Researcher: How does a nanobody grip a largely helical surface where bulky tryptophans sit among charged side chains? That is the problem posed by this DUF7673 domain-containing protein from Pseudomonadota.

The target sequence is: MIPGTSATTPPQRRPVILHVSFDEAGAAIGRLLAIAMPPTRAAETGASWKVADFLLAWWNGDECGHFPIIHLCNVDAVIAEDMLTIMAYLAQESTTYADAWGYRDAMGDLWVRYRGDPAEAV

The starting nanobody is: QVQLQESGGGLVQAGGSLRLSCTTSGFTSKSYVISWFRQAPGEEREFVGRIISFNGWTRYADSVKGRFTISRDNAKNTFYLQMNSLKTEDTAVYYCAAVEKYNKDVYWGQGTQVTVSS

A model of the two together, with the target as the first chain:
């Protein structure tokens, strides 16, 4: 019966970290890279730019820029889910970068496009 | 204002090596990319390779991978393009170009000629 409501059991502390596999994280990174790196700069959207900020803040926030957390409210839910998937993986593992999935070249291209690239865009 | 000057071009026999230098000044950011391009007569300018200043990340065109290497000197104002196993199709004017973080301007050097003879 009733009685066993919240007062009889203390709130359990839930684990902060969901289990995300290496392959799940890698797939999320790949989907986000595709959004940030459409075939032409004219195809970039506001989501493209926010996704780029997210990925680059992970790679090196001081040299690559920062990601305002409020942007999670300004992207489609599936994009936010991929961002959260990557963050969950990072919370459960030692420090690692997209390089571990073989994305180092893509991350450098991303940096060049969004931080330093009129030469590629021209 | 960023300024770039290439040097080290010249005549070299196929199979030989040559090192180009790109001497830089005037950066206002510690974060920038240096790119090498080349242009043969009658052709469009072709990307060769690039390096990001703060982490040494490099990328190369497929046509030069394994033969060309970009590096930076200890004084951090000169970037090198080491060209090994040169082929006659590597003959071109080589340019370095720079773009700073969050800046849309591209700065170019004047170019240096590389000629690979058979």
């Amino acid at each position: 019966m009733i009685p066993g409501t919240s007062a009889t059991t203390p709130p359990q502390r839930r684990p902060v970290i969901l289990h995300v596999s290496f392959d799940e994280a890698g797939a999320a990174i790949g989907r986000l890279l595709a959004i940030a790196m459409p075939p032409t700069r004219a195809a970039e959207t506001g989501a493209s730019w926010k996704v780029a900020d997210f990925l680059l803040a992970w790679w090196n926030g001081d040299e690559c820029g920062h990601f305002p957390i409020i942007h999670l409210c300004n992207v489609d839910a599936v994009i936010a889910e991929d961002m959260l998937t990557i963050m969950a993986y990072l919370a459960q593992e030692s420090t690692t970068y997209a390089d571990a999935w073989g994305y180092r070249d893509a991350m450098g291209d991303l940096w060049v496009r969004y931080r330093g690239d009129p030469a590629e865009a021209v | 204002q960023v300024q770039l000057q290439e040097s080290g071009g010249g005549l070299v026999q196929a199979g030989g090596s040559l090192r180009l230098s790109c001497t830089t000044s005037g950066f206002t950011s510690k974060s920038y990319v240096i790119s090498w391009f080349r242009q043969a007569p009658g052709e469009e300018r072709e990307f060769v390779g690039r390096i990001i200043s703060f982490n040494g990340w490099t990328r190369y065109a497929d046509s030069v991978k394994g033969r060309f290497t970009i590096s930076r000197d200890n004084a951090k104002n000169t970037f090198y393009l080491q060209m090994n196993s040169l082929k006659t199709e590597d003959t071109a004017v080589y340019y370095c170009a720079a773009v700073e973080k969050y800046n849309k301007d591209v700065y170019w050097g004047q170019g240096t000629q590389v000629t690979v003879s058979s």

Modeller: It has to cover the nonpolar patches while accommodating the charges beside them. All structures and binding effects here are computed, and only experiments could confirm them. Numbering runs sequentially along each chain, without an antibody scheme.

Researcher: The binder's Asn103, in CDR3, only grazes target Pro118. What does Asn103Met do?

Modeller: Predicted binding is about the same, so the starting design stays. The candidate has no reliable pose, but the old residue's marginal contact suggests there is little to lose.

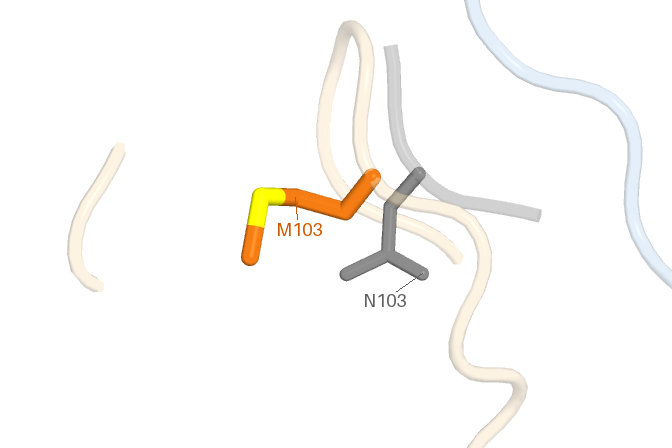
Asn103Met, with the old side chain gray and the new one orange; target residues, blue in other close-ups, are too distant to appear. Throughout, dashed lines are the polar contacts of just the one model drawn; the text counts only contacts that most of the models share.

Researcher: In CDR2, Arg50 rests on target Val112 and forms a salt bridge with Glu120. What about Arg50Glu?

Modeller: It is expected to hurt. The glutamate's position is uncertain, but reversing the charge probably turns attraction to this acidic neighbourhood into repulsion.

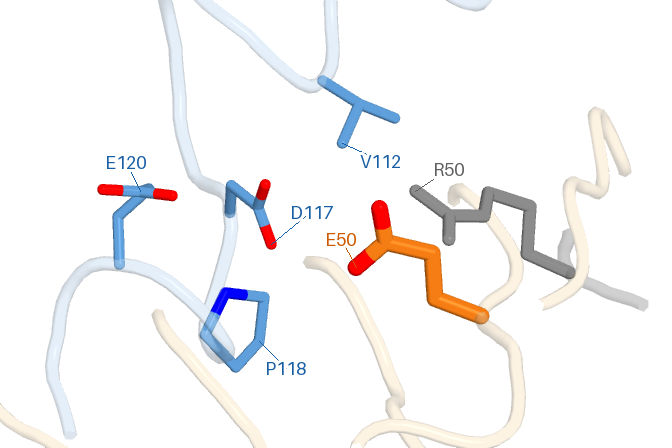
Arg50Glu beside target Val112, Asp117, Pro118 and Glu120.

Researcher: Trp57, also in CDR2, lies against target Trp59, Arg104, Asp105, Gly108 and Asp109, and hydrogen-bonds to the Arg104 backbone. How does Trp57Tyr fare?

Modeller: It underperforms in silico. No dependable pose emerges, though a smaller ring plausibly cannot cover the same stretch of helix while keeping that hydrogen bond.

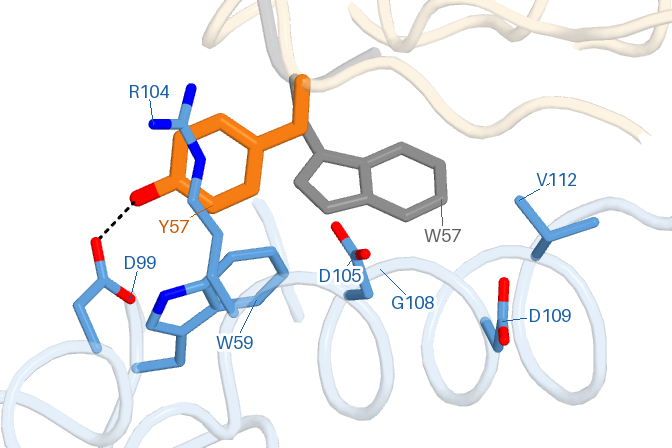
Trp57Tyr among target residues including Trp59, Arg104, Gly108 and Asp109.

Researcher: Lys101 in CDR3 leans on target Trp111 and Arg115. What happens with Lys101Ala?

Modeller: This candidate is predicted to bind more weakly. Its contacts are unresolved, but alanine is probably too short to replace the packing of lysine's long hydrocarbon stem.

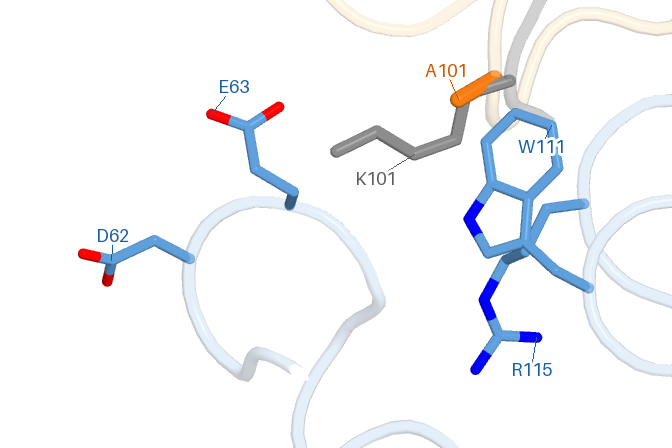
Lys101Ala with target Asp62, Glu63, Trp111 and Arg115.

Researcher: Further along CDR3, Lys104 just brushes target Pro118. And Lys104Pro?

Modeller: It outperforms the start in silico and becomes the best design so far. The proline also hardly reaches target Pro118, so contacts don't explain the gain. Its ring may stiffen the loop in a useful shape.

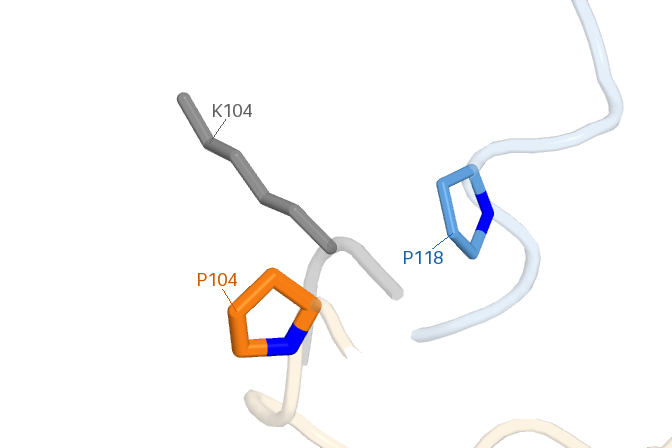
Lys104Pro near target Pro118.

Researcher: In that design, CDR2's Ile52 touches target Trp111. What does Ile52Leu change?

Modeller: The replacement is expected to help, and it is carried forward with Lys104Pro. Leucine reaches both Trp59 and Trp111 on the target, while binder Ser31 gains a hydrogen bond to the backbone of target Glu63. Branching farther from the backbone probably fits the same nonpolar volume better against the two rings.

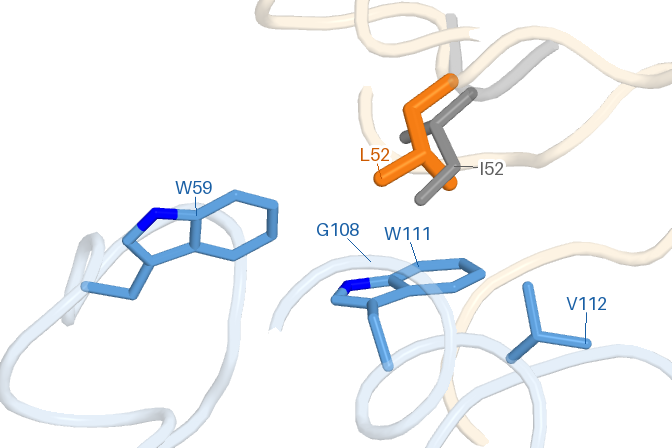
Ile52Leu with target Trp59, Gly108, Trp111 and Val112.

Researcher: The binder's Arg59, in CDR2, sits against target Asp109 and forms a salt bridge with it. How about Arg59Tyr?

Modeller: It is predicted to bind far more weakly than the best design so far. The new contacts can't be assigned, but the likely cost is the charge pair, which neutral tyrosine cannot supply.

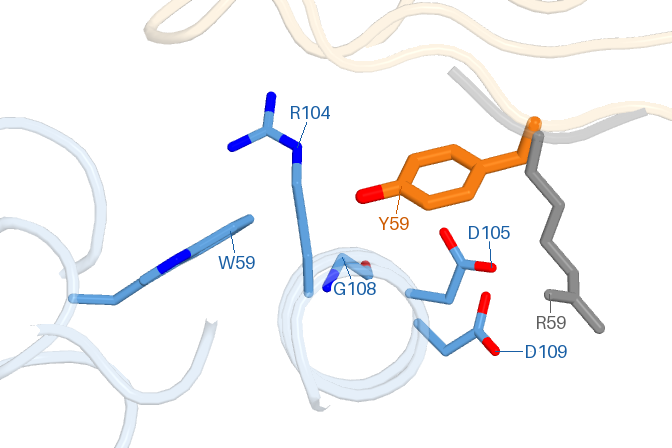
Arg59Tyr laid onto the earlier design's pose, with target residues including Asp105, Gly108 and Asp109.

Researcher: Binder Trp57 still spans target Trp59 and the helix from Arg104 to Asp109. What does Trp57Tyr do with Leu52 and Pro104 in the binder?

Modeller: Here it underperforms badly in silico. Tyrosine touches target Trp59, Asp99 and Arg104 and hydrogen-bonds to Asp99, but gives up Asp105, Gly108, Asp109 and the bond to the Arg104 backbone. Binder Asn55 loses its bond to Arg104 too. Gains elsewhere, including a salt bridge from binder Arg50 to target Asp109, apparently cannot compensate.

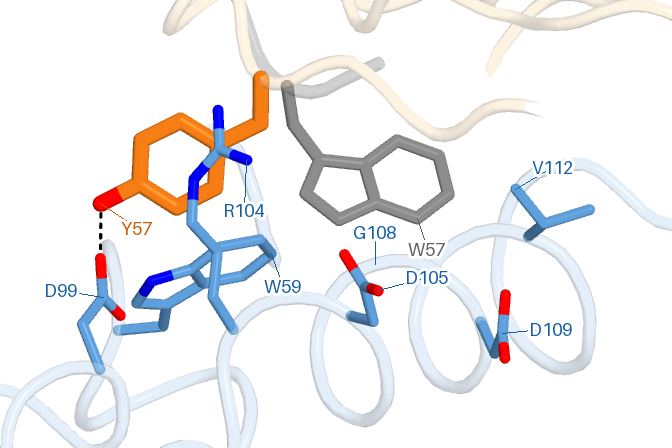
Trp57Tyr with target residues including Trp59, Asp99, Arg104 and Asp109.

Researcher: In CDR1, Ser31 nestles against target Glu63, hydrogen-bonding to both its side chain and its backbone. What follows from Ser31Val?

Modeller: That is expected to hurt a great deal. The pose is uncertain, but valine has no hydroxyl for those bonds and probably crowds the carboxylate with nonpolar bulk.

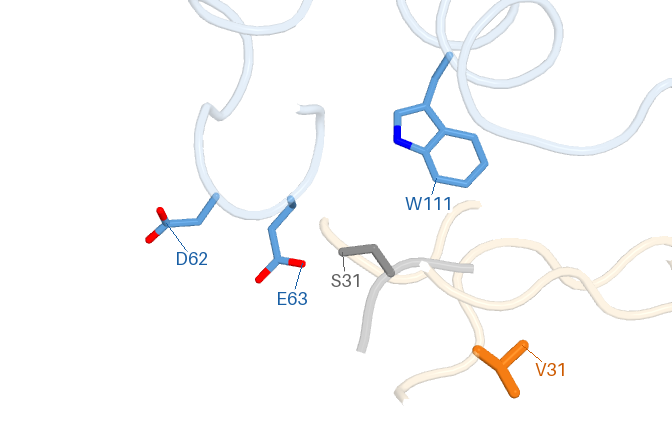
Ser31Val laid onto the earlier design's pose, beside target Asp62, Glu63 and Trp111.

Researcher: Val33, in the same loop, contacts target Trp111. How does Val33His compare?

Modeller: The candidate is predicted to bind more weakly. Histidine instead meets target Gly116 and hydrogen-bonds to its backbone, while binder Val99 trades target Asp117 for Pro118. Nonpolar contact with the tryptophan seems worth more than the new polar bond.

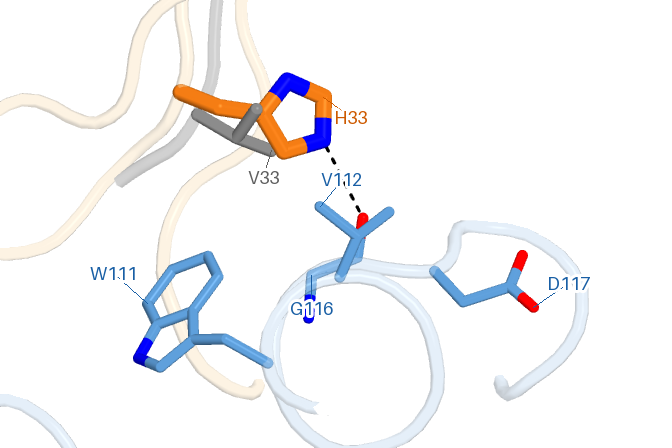
Val33His with target Trp111, Val112, Gly116 and Asp117.

Researcher: Back at binder Arg59, paired with target Asp109, what about Arg59Phe?

Modeller: In silico it underperforms by a wide margin, without a trustworthy pose. Phenylalanine and tyrosine both remove the positive charge, which suggests that an aromatic ring is a poor substitute opposite this aspartate.

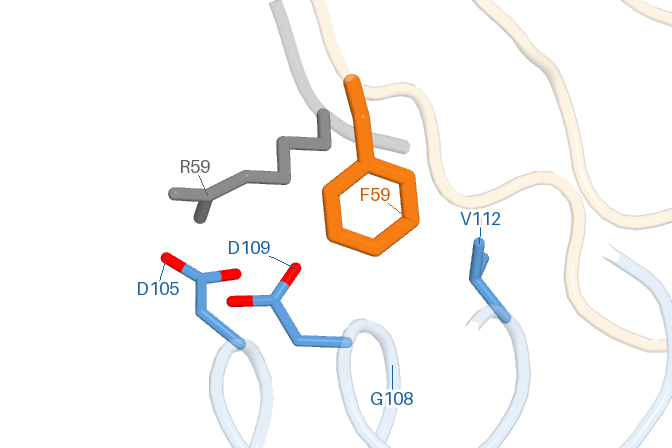
Arg59Phe beside target Asp105, Gly108, Asp109 and Val112.

Researcher: CDR3's Val99 rests against target Gly116 and Asp117. What is the effect of Val99Thr?

Modeller: It is predicted to bind much more weakly. There are no reliable contacts to explain so large an effect. Threonine has nearly valine's shape, so the cost may come from burying a hydroxyl without a partner.

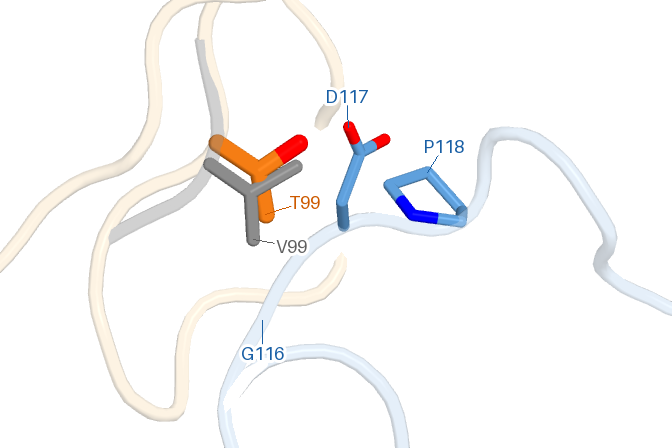
Val99Thr with target Gly116, Asp117 and Pro118.

Researcher: In the best design so far, binder Arg50 touches target Val112 without the earlier salt bridge. How does Arg50Tyr do?

Modeller: It is expected to hurt severely. Tyrosine hydrogen-bonds to target Asp117 and lies against Pro118 and Ala119, and the pose shifts. Despite other new contacts, binder Val33 leaves target Trp111, binder Leu52 leaves target Trp59, and binder Ser31 loses its bond to the target's Glu63 backbone. A flexible, positive arginine probably suits this spot without displacing its neighbours.

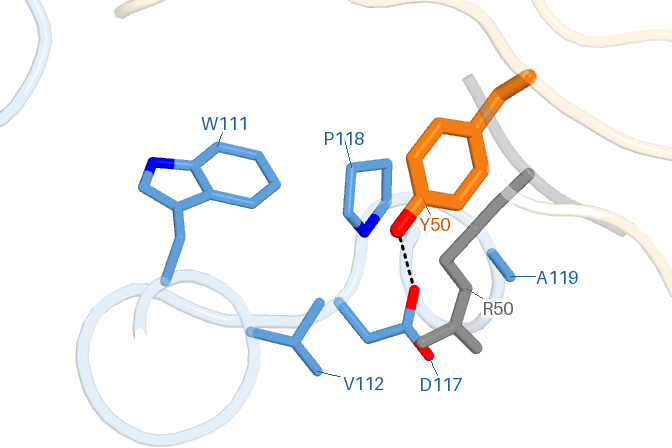
Arg50Tyr among target Trp111, Val112, Asp117, Pro118 and Ala119.

Researcher: Lys30 in CDR1 makes only glancing contact with target Glu63. And Lys30Ser?

Modeller: This candidate is predicted to bind more tightly and becomes the best design so far. Serine hydrogen-bonds to target Glu63, so a short, well-placed donor seems more useful than a loosely held positive charge. The binder's framework residues Phe37 and Trp108 also gain contact with target Val122, which may contribute, while binder Val99 loses target Asp117.

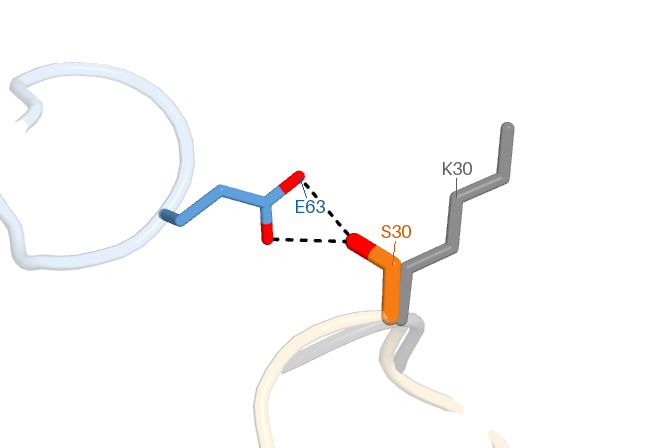
Lys30Ser next to target Glu63.

Researcher: With that serine kept, consider CDR2's Gly56, which scarcely meets target Arg104. What does Gly56Ile do?

Modeller: It underperforms heavily in silico. The pose is unresolved, and the faint original contact doesn't explain the drop. The loop may need glycine's backbone freedom, or lack room for a branched side chain.

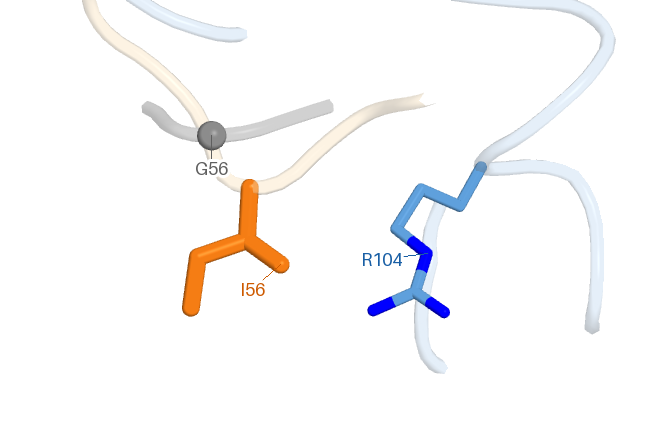
Gly56Ile near target Arg104.

Researcher: Phe54, in the same loop, covers target Glu63, Cys64 and Trp111. What about Phe54Gly?

Modeller: The replacement is expected to hurt greatly. The candidate can't be placed with confidence, but removing the ring presumably uncovers that patch and loosens the loop.

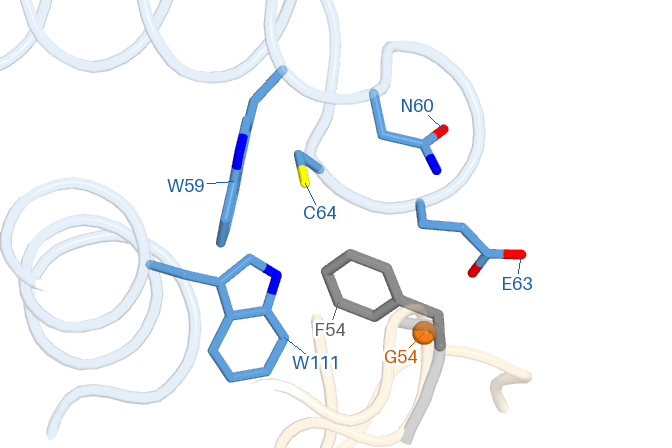
Phe54Gly laid onto the earlier design's pose, with target Trp59, Asn60, Glu63, Cys64 and Trp111.

Researcher: Binder Trp57 now reaches target Val112 as well as its earlier partners. How does Trp57Tyr fare in the design carrying Ser30?

Modeller: It is predicted to bind far more weakly. Tyrosine again contacts target Trp59, Asp99 and Arg104 and bonds to Asp99, leaving the rest of the helix patch. Both it and binder Asn55 lack the earlier hydrogen bonds to target Arg104. Across these backgrounds, tryptophan's broad ring and hydrogen-bond donor appear to fit better.

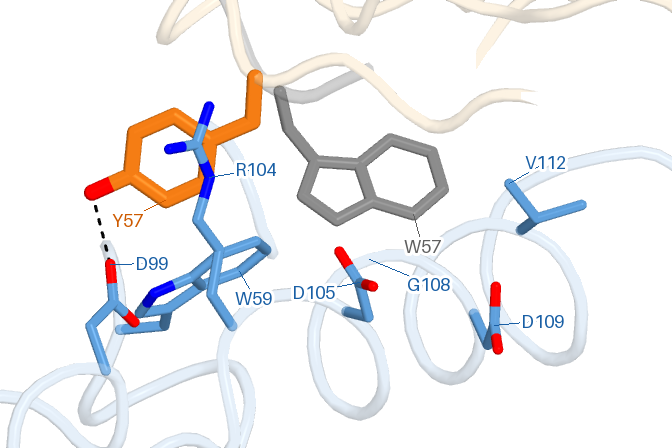
Trp57Tyr with target residues including Trp59, Asp99, Arg104 and Val112.

Researcher: Which candidate comes out best overall?

Modeller: The one combining Lys30Ser, Ile52Leu and Lys104Pro. It is predicted to bind far more tightly than the start, and its interface is modelled with confidence.

Its sequence is: QVQLQESGGGLVQAGGSLRLSCTTSGFTSSSYVISWFRQAPGEEREFVGRILSFNGWTRYADSVKGRFTISRDNAKNTFYLQMNSLKTEDTAVYYCAAVEKYNPDVYWGQGTQVTVSS

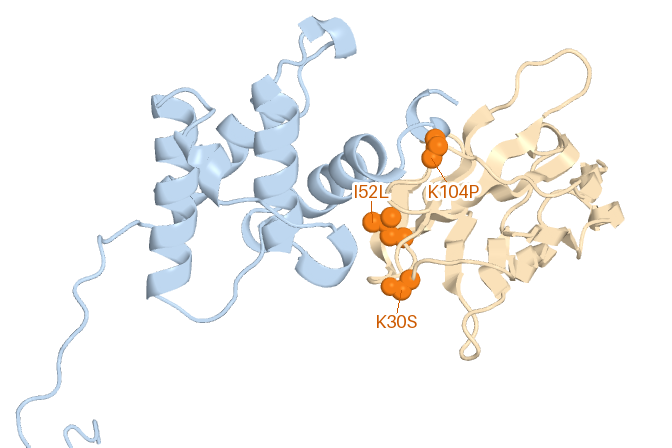
The whole final complex, with the target pale blue, the binder pale orange, and the Lys30Ser, Ile52Leu and Lys104Pro side chains as orange spheres.

Researcher: So what does this target want from a binder?

Modeller: The predictions favor a nonpolar core built around CDR2. Binder Trp57 lies along the target helix from Arg104 to Val112, binder Leu52 meets target Trp59 and Trp111, and binder Phe54, Val33 and the long stem of Lys101 add cover on Trp111.

Around that core, they favor closely matched polar groups: small hydroxyls at binder positions 30 and 31 for target Glu63, arginine at binder position 59 for target Asp109, and another arginine at position 50 over target Val112. In CDR3, Val99 supplies nonpolar contact, and Tyr102 hydrogen-bonds to target Arg115, though no replacement tests its contribution. Binder Gly56 and Pro104 are preferred too, perhaps for loop shape.

They argue against shrinking the binder's Phe54, Trp57 or Lys101, removing either arginine's positive charge, making Val33 or Val99 polar, and putting branched nonpolar groups at positions 31 or 56. A new hydrogen bond is favored when it adds to the core packing, and disfavored when it comes at that packing's expense.